Student: The target is a secretion system C-terminal sorting domain-containing protein from Bacteroidota.

Target sequence: MVYPNPTKGVINLHLLEKPATAYRVQVSDMYGRIIYSKNISAEEQNLTIDLEGNVTGVYFLHLYHETKNTVKKIILK

Starting minibinder: MNRRKRRFLRNLRWLYNTFGQSPAFRRAYNRIRREVEQQDQEEQDEEEQEQQERRLASQLFDVLEREQERYQSDLI

Co-folded model of the target and the binder:
Amino acid sequence: MVYPNPTKGVINLHLLEKPATAYRVQVSDMYGRIIYSKNISAEEQNLTIDLEGNVTGVYFLHLYHETKNTVKKIILK
Amino acid sequence: MNRRKRRFLRNLRWLYNTFGQSPAFRRAYNRIRREVEQQDQEEQDEEEQEQQERRLASQLFDVLEREQERYQSDLI
Repeated sequence: MVYPNPTKGVINLHLLEKPATAYRVQVSDMYGRIIYSKNISAEEQNLTIDLEGNVTGVYFLHLYHETKNTVKKIILK
Repeated sequence: MNRRKRRFLRNLRWLYNTFGQSPAFRRAYNRIRREVEQQDQEEQDEEEQEQQERRLASQLFDVLEREQERYQSDLI
């Protein structure tokens, strides 16, 4: 779960299940530029992401865990 | 074709290669790719092109979110 969306800059990420292994979170703009990237330790089910200082627009949040990935649209106001 | 547009199309192609098994997503991707390629012919300024690209990216992502439920790949 990713909220708030739209956001004024801060995003909270909550995984549906507690991860048994580390995962990676990246946020990119619509041109593929990575503006946030972090490797998150196992067991950490919640992450706060701050996108302050980026232009208003559409961004893609990518979550990579083992062989799975998920992409979410983020609206930054 | 300028650098901004090439990056945009490359990012869309990556999404297509990663998630493009759905006919609905494939149709949206192909339509959007064509609209971006036509920007050079419409004499739009760069700001107008960026606004169009923002709308198109949002449209494609809406299709992607709907299709993700079918593949049960959500982690969040």

Where is the site?

Tutor: Mainly on the target's strands, including V58 to L63 and K68 to K73, plus loop residues such as M30, Y31 and G32. Every structure and binding effect here is a computed prediction, not a measurement.

Student: The starting binder has no reliable pose to read contacts from. Any binding benefit from E48Q+E53H+I76L?

Tutor: Yes, a predicted benefit, making this the baseline. H53 lies against target M30 and Y31, hydrogen-bonding to Y31. L76 pairs backbones with target M1 and nestles among V2, L15, L63, T70 and K72. Q48 makes no lasting contact. The two anchors probably help, though neither is tested alone.

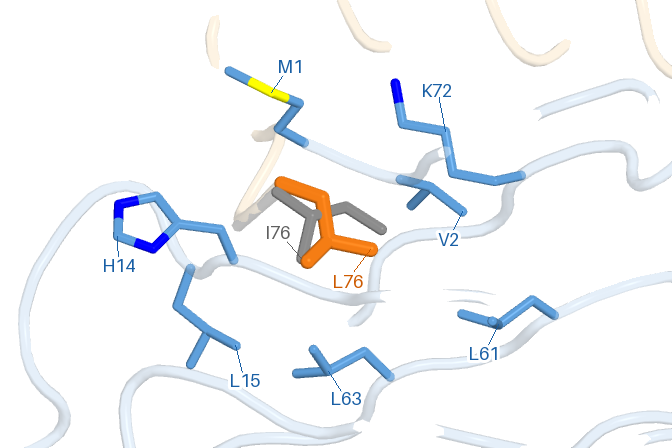
I76L near target M1, V2, L15, L63 and K72, with the old side chain gray, the new orange and target residues blue. Throughout, dashed lines are the polar contacts of just the one model drawn; the description keeps to bonds found in a majority of the models.

Student: Binder L15 has no consistent contact, A57 touches target M30 and F60, and E65 touches K72 and hydrogen-bonds to K73's backbone. Would L15T+A57L+E65I be a gain or a loss?

Tutor: A predicted loss, with no dependable pose. Isoleucine cannot make glutamate's hydrogen bond, and leucine may crowd position 57, but the blame can't be separated.

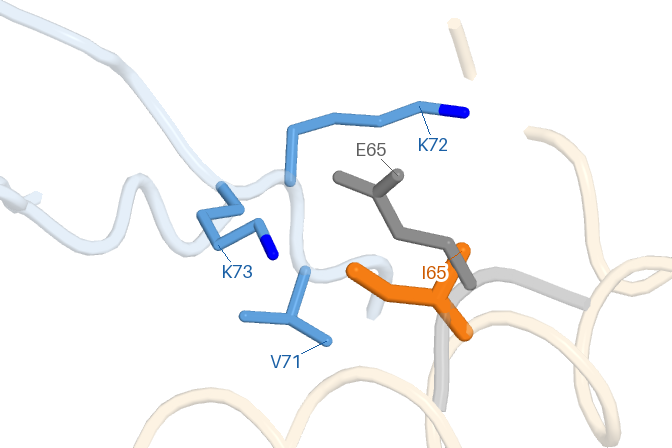
E65I beside target V71, K72 and K73.

Student: Binder L75 touches target L63, K68 and T70, with backbone bonds to L16 and T70. How would affinity compare with L75Q?

Tutor: Lower than the baseline's, by prediction, and the pose becomes uncertain. Glutamine keeps the backbone groups, so the nonpolar side chain probably matters.

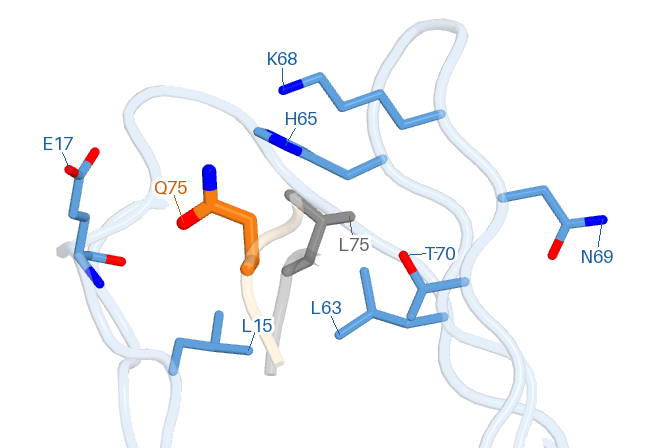
L75Q near target L63, H65, K68 and T70.

Student: Binder F8 rests against target Y31. Would F8I be worth keeping?

Tutor: No, predicted binding declines sharply, and no clear pose remains. A branched isoleucine probably cannot replace the broad contact between aromatic rings.

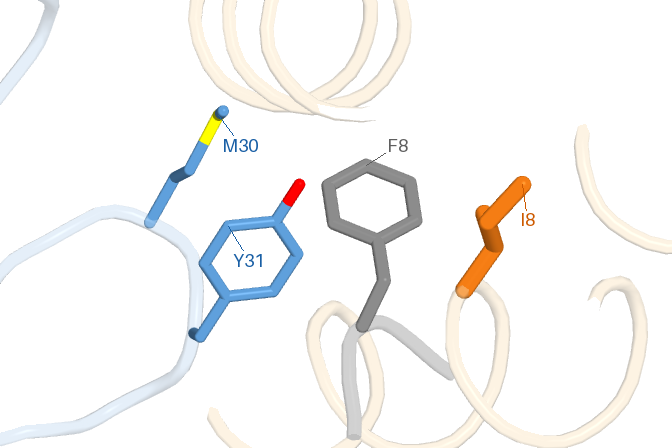
F8I, overlaid on the earlier pose, with target M30 and Y31.

Student: Binder S58 hydrogen-bonds to target K73, while Q68 touches T70 and bonds to V71's backbone. True or false: S58R+Q68E strengthens binding.

Tutor: False; predicted binding gets much weaker, without a trustworthy pose. Arginine may repel K73, and glutamate lacks glutamine's hydrogen-bond donor. Either could be responsible.

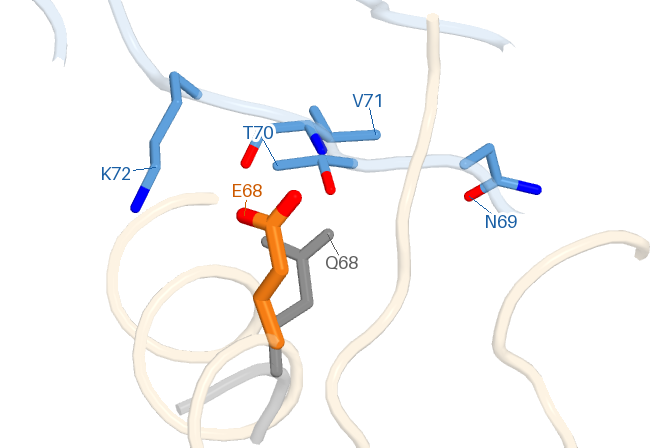
Q68E, overlaid on the earlier pose, with target T70, V71 and K72.

Student: Binder E65 meets target K72 and K73's backbone. Good or bad for binding: E65R?

Tutor: Very bad, in the prediction, and the pose is unresolved. Like isoleucine earlier, arginine removes a hydrogen-bond acceptor, and it adds positive charge beside the lysines. This spot seems to want an acid.

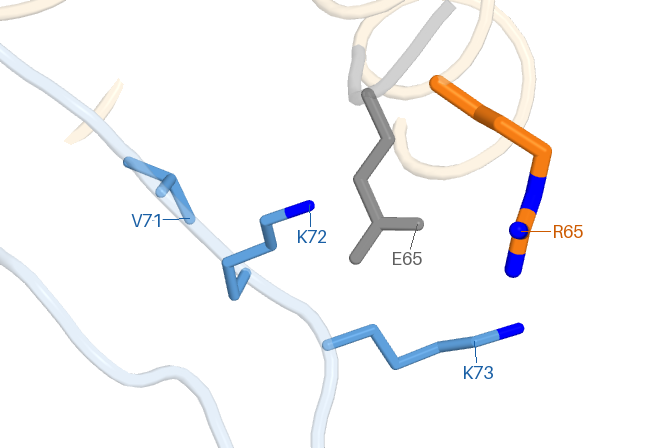
E65R beside target V71, K72 and K73.

Student: Binder N11 bonds to target M30's backbone and touches Y31 and G32; R54 touches M30 and V58. Any benefit from N11T+R54A?

Tutor: Yes, a large predicted benefit, and a new baseline. T11 bonds to the backbones of target M30 and G32 and touches M30 and F60; A54 keeps only M30. Binder F8, S58 and F61 gain packing, while D62's salt bridge to target K73, L64's contact with V71 and E65's hydrogen bond drop out. Smaller side chains may seat the helices better around M30, though the credit can't be divided.

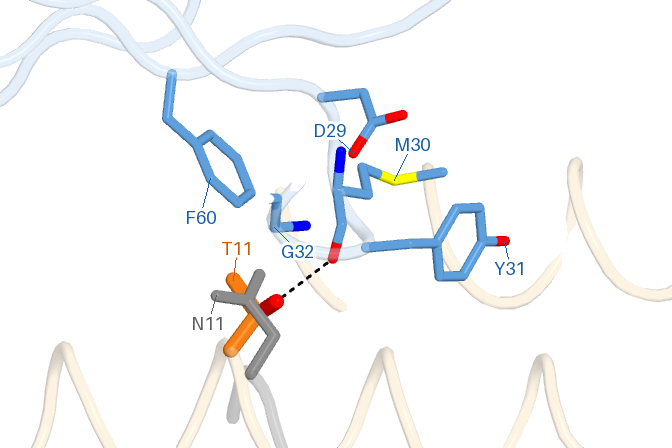
N11T with target M30, Y31, G32 and F60.

Student: Binder A57 now touches target F60, S58 bonds to K73, and Q68 meets T70 and V71's backbone. Gain or loss from A57I+S58Q+Q68Y?

Tutor: A heavy predicted loss, leaving no credible pose. Every replacement is bulkier, so crowding is plausible, but no single culprit is isolated.

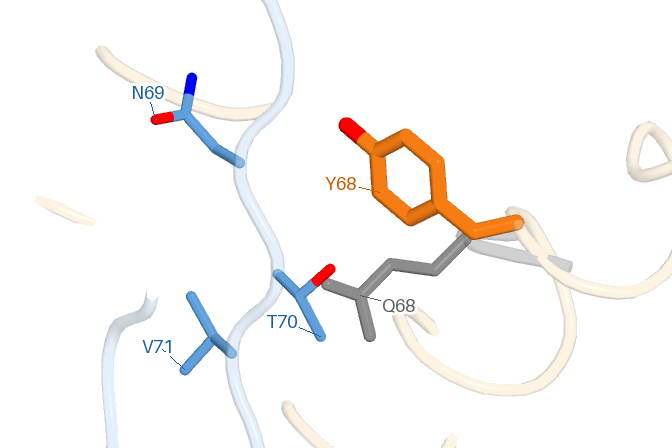
Q68Y, overlaid on the earlier pose, with target N69, T70 and V71.

Student: Binder E50 only grazes target M30 and Y31. How would affinity compare with E50R?

Tutor: Predicted affinity is comparable, so the baseline stays. R50 also just brushes them, and binder L64 regains target V71. Charge probably matters little at this rim position.

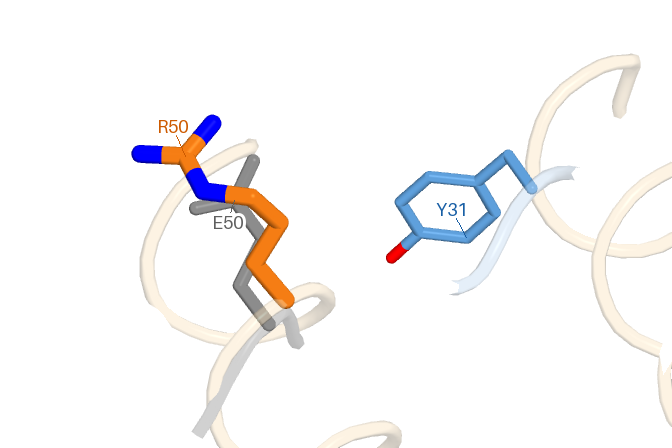
E50R near target Y31.

Student: Binder S73 hydrogen-bonds through its backbone to target T70. Is S73H worth keeping?

Tutor: Not especially; predicted binding barely changes, so it isn't kept. H73 makes the same bond, presumably because it needs no particular side chain. Binder D74 loses its salt bridge to target K72 at no evident cost.

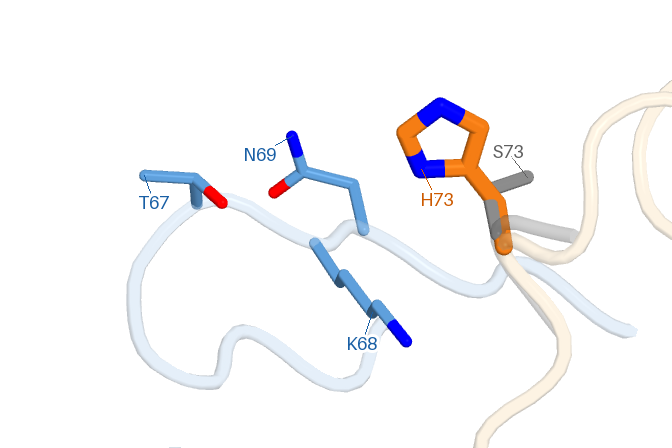
S73H near target T67, K68 and N69.

Student: Binder L64 skims target V71; L75 touches L63, H65 and K68, with backbone bonds to L16 and T70. True or false: L64I+L75E strengthens binding.

Tutor: False; predicted binding gets weaker. I64 still skims V71. E75 gains a salt bridge to target K68 and a hydrogen bond to H65, and binder T18 bonds to target N69. However, the L63 contact goes, as do the T70 bonds from binder positions 73 and 75. Together with L75Q, this suggests polar contacts don't repay lost leucine packing, although L64I may contribute.

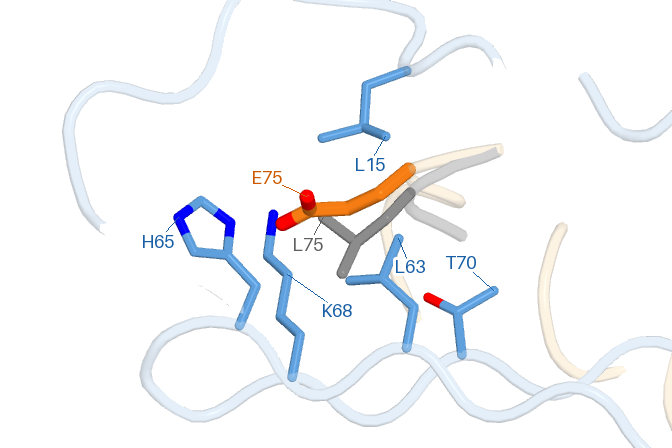
L75E with target L63, H65, K68 and T70.

Student: Binder F61 lies across target F60, V71, K72 and K73. Good or bad: F61L?

Tutor: Good, by prediction; it joins the baseline. L61 touches just F60 and K73, and binder S58 loses its packing against K73. But binder L15 reaches target F60, L64 meets V71, and D62 recovers its salt bridge to K73. The smaller leucine probably lets its neighbors settle in.

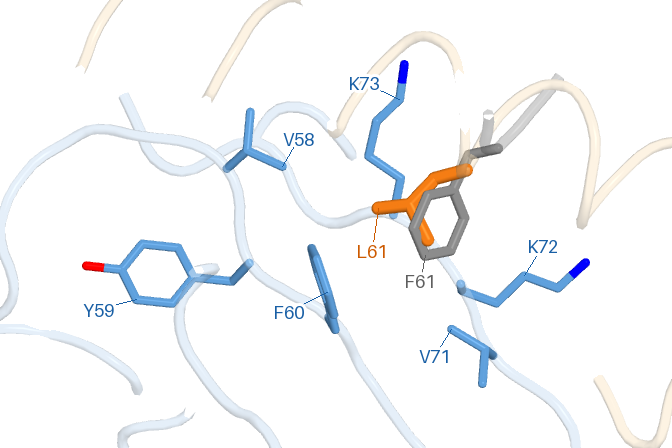
F61L with target F60, V71, K72 and K73.

Student: Binder L61 sits against target F60 and K73. Any benefit from L61R?

Tutor: None. It's a severe predicted liability, with no convincing pose. Phenylalanine and leucine are both nonpolar, whereas arginine would likely bury a positive charge beside a lysine.

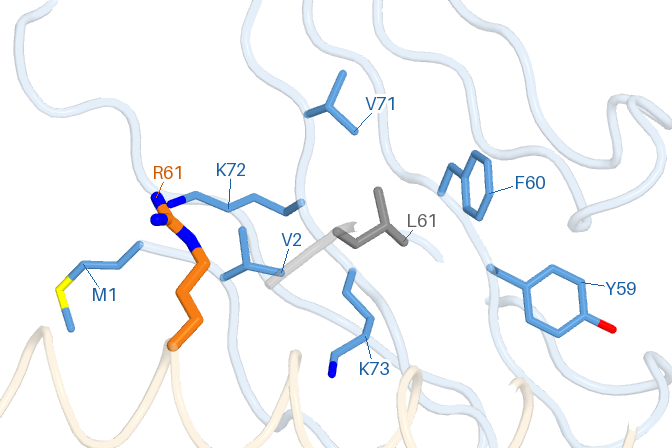
L61R, overlaid on the earlier pose, with target F60, V71, K72 and K73.

Student: Binder W14 leans on target H62. Would W14R be a gain or a loss?

Tutor: A predicted gain, carried into the baseline. Yet R14 holds no persistent contact with the target, so the contacts don't explain it.

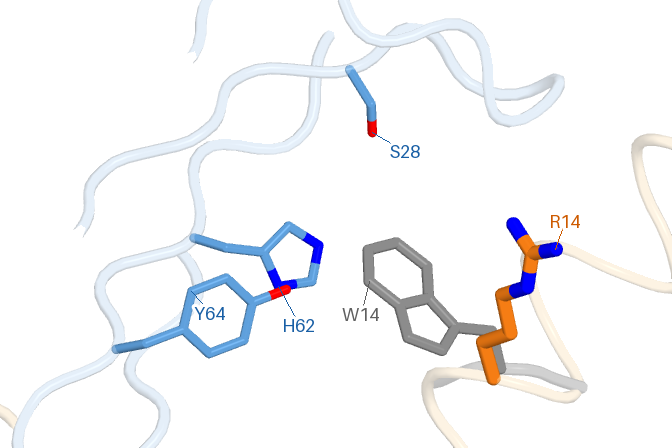
W14R near target S28, H62 and Y64.

Student: Binder E42, in a loop, has no regular target contact. How would affinity compare with E42R?

Tutor: Roughly unchanged in the prediction, so the baseline stands. R42 makes no regular contact either, and is probably too distant to matter.

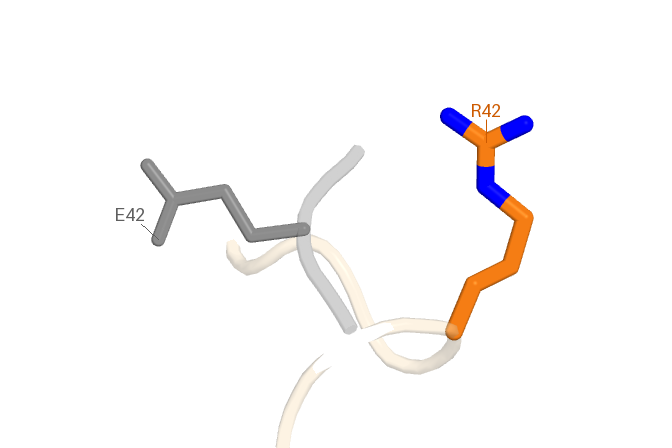
E42R, with the old binder overlaid on the new pose and no target residue close enough to draw.

Student: Binder T11 bonds to the backbones of target M30 and G32 and touches F60. H53 bonds to Y31, and all of T11, H53 and A54 touch M30. Is T11F+H53D+A54R worth keeping?

Tutor: No, predicted binding declines steeply, and the pose can't be trusted. Phenylalanine lacks threonine's hydroxyl, aspartate lacks histidine's ring, and arginine restores bulk beside M30. Any of these could contribute.

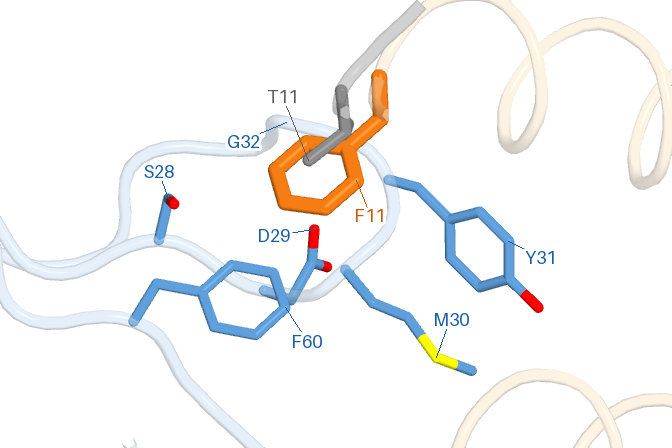
T11F with target M30, Y31, G32 and F60.

Student: Which design comes out best overall?

Tutor: The mutant carrying N11T+W14R+E48Q+E53H+R54A+F61L+I76L. Its modelled interface is confident, and its predicted binding is far better than the start's.

Final sequence: MNRRKRRFLRTLRRLYNTFGQSPAFRRAYNRIRREVEQQDQEEQDEEQQEQQHARLASQLLDVLEREQERYQSDLL

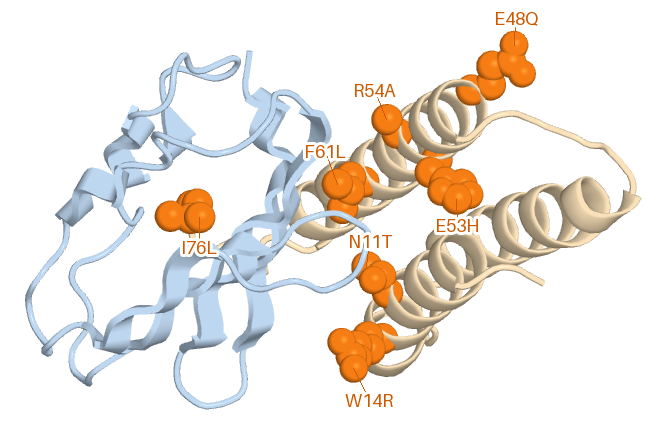
The final complex, target pale blue and binder pale orange, with side chains that differ from the start as orange spheres.

Student: What does this target want from a binder?

Tutor: Around target M30, Y31 and G32, the predictions favor an aromatic F8, a small hydrogen-bonding T11, H53's polar ring and a compact A54. Over target F60 and V71, they favor nonpolar binder residues L15, A57, L61 and L64, with leucine beating phenylalanine at 61. Along target V71 to K73, they favor binder S58 and Q68 for hydrogen bonds, and acidic D62 and E65 near the lysines. In the tail, L75 and L76 combine backbone pairing with nonpolar contacts around target L63. Several of these preferences rest on combined changes or final contacts alone.

The predictions argue against arginine at binder positions 61 and 65, isoleucine at 8, polar residues at 75 and, less certainly, extra bulk at 11, 54, 57 and 58. Arginine beats tryptophan at 14 for unclear reasons, while the changes at 42, 50 and 73 make little predicted difference.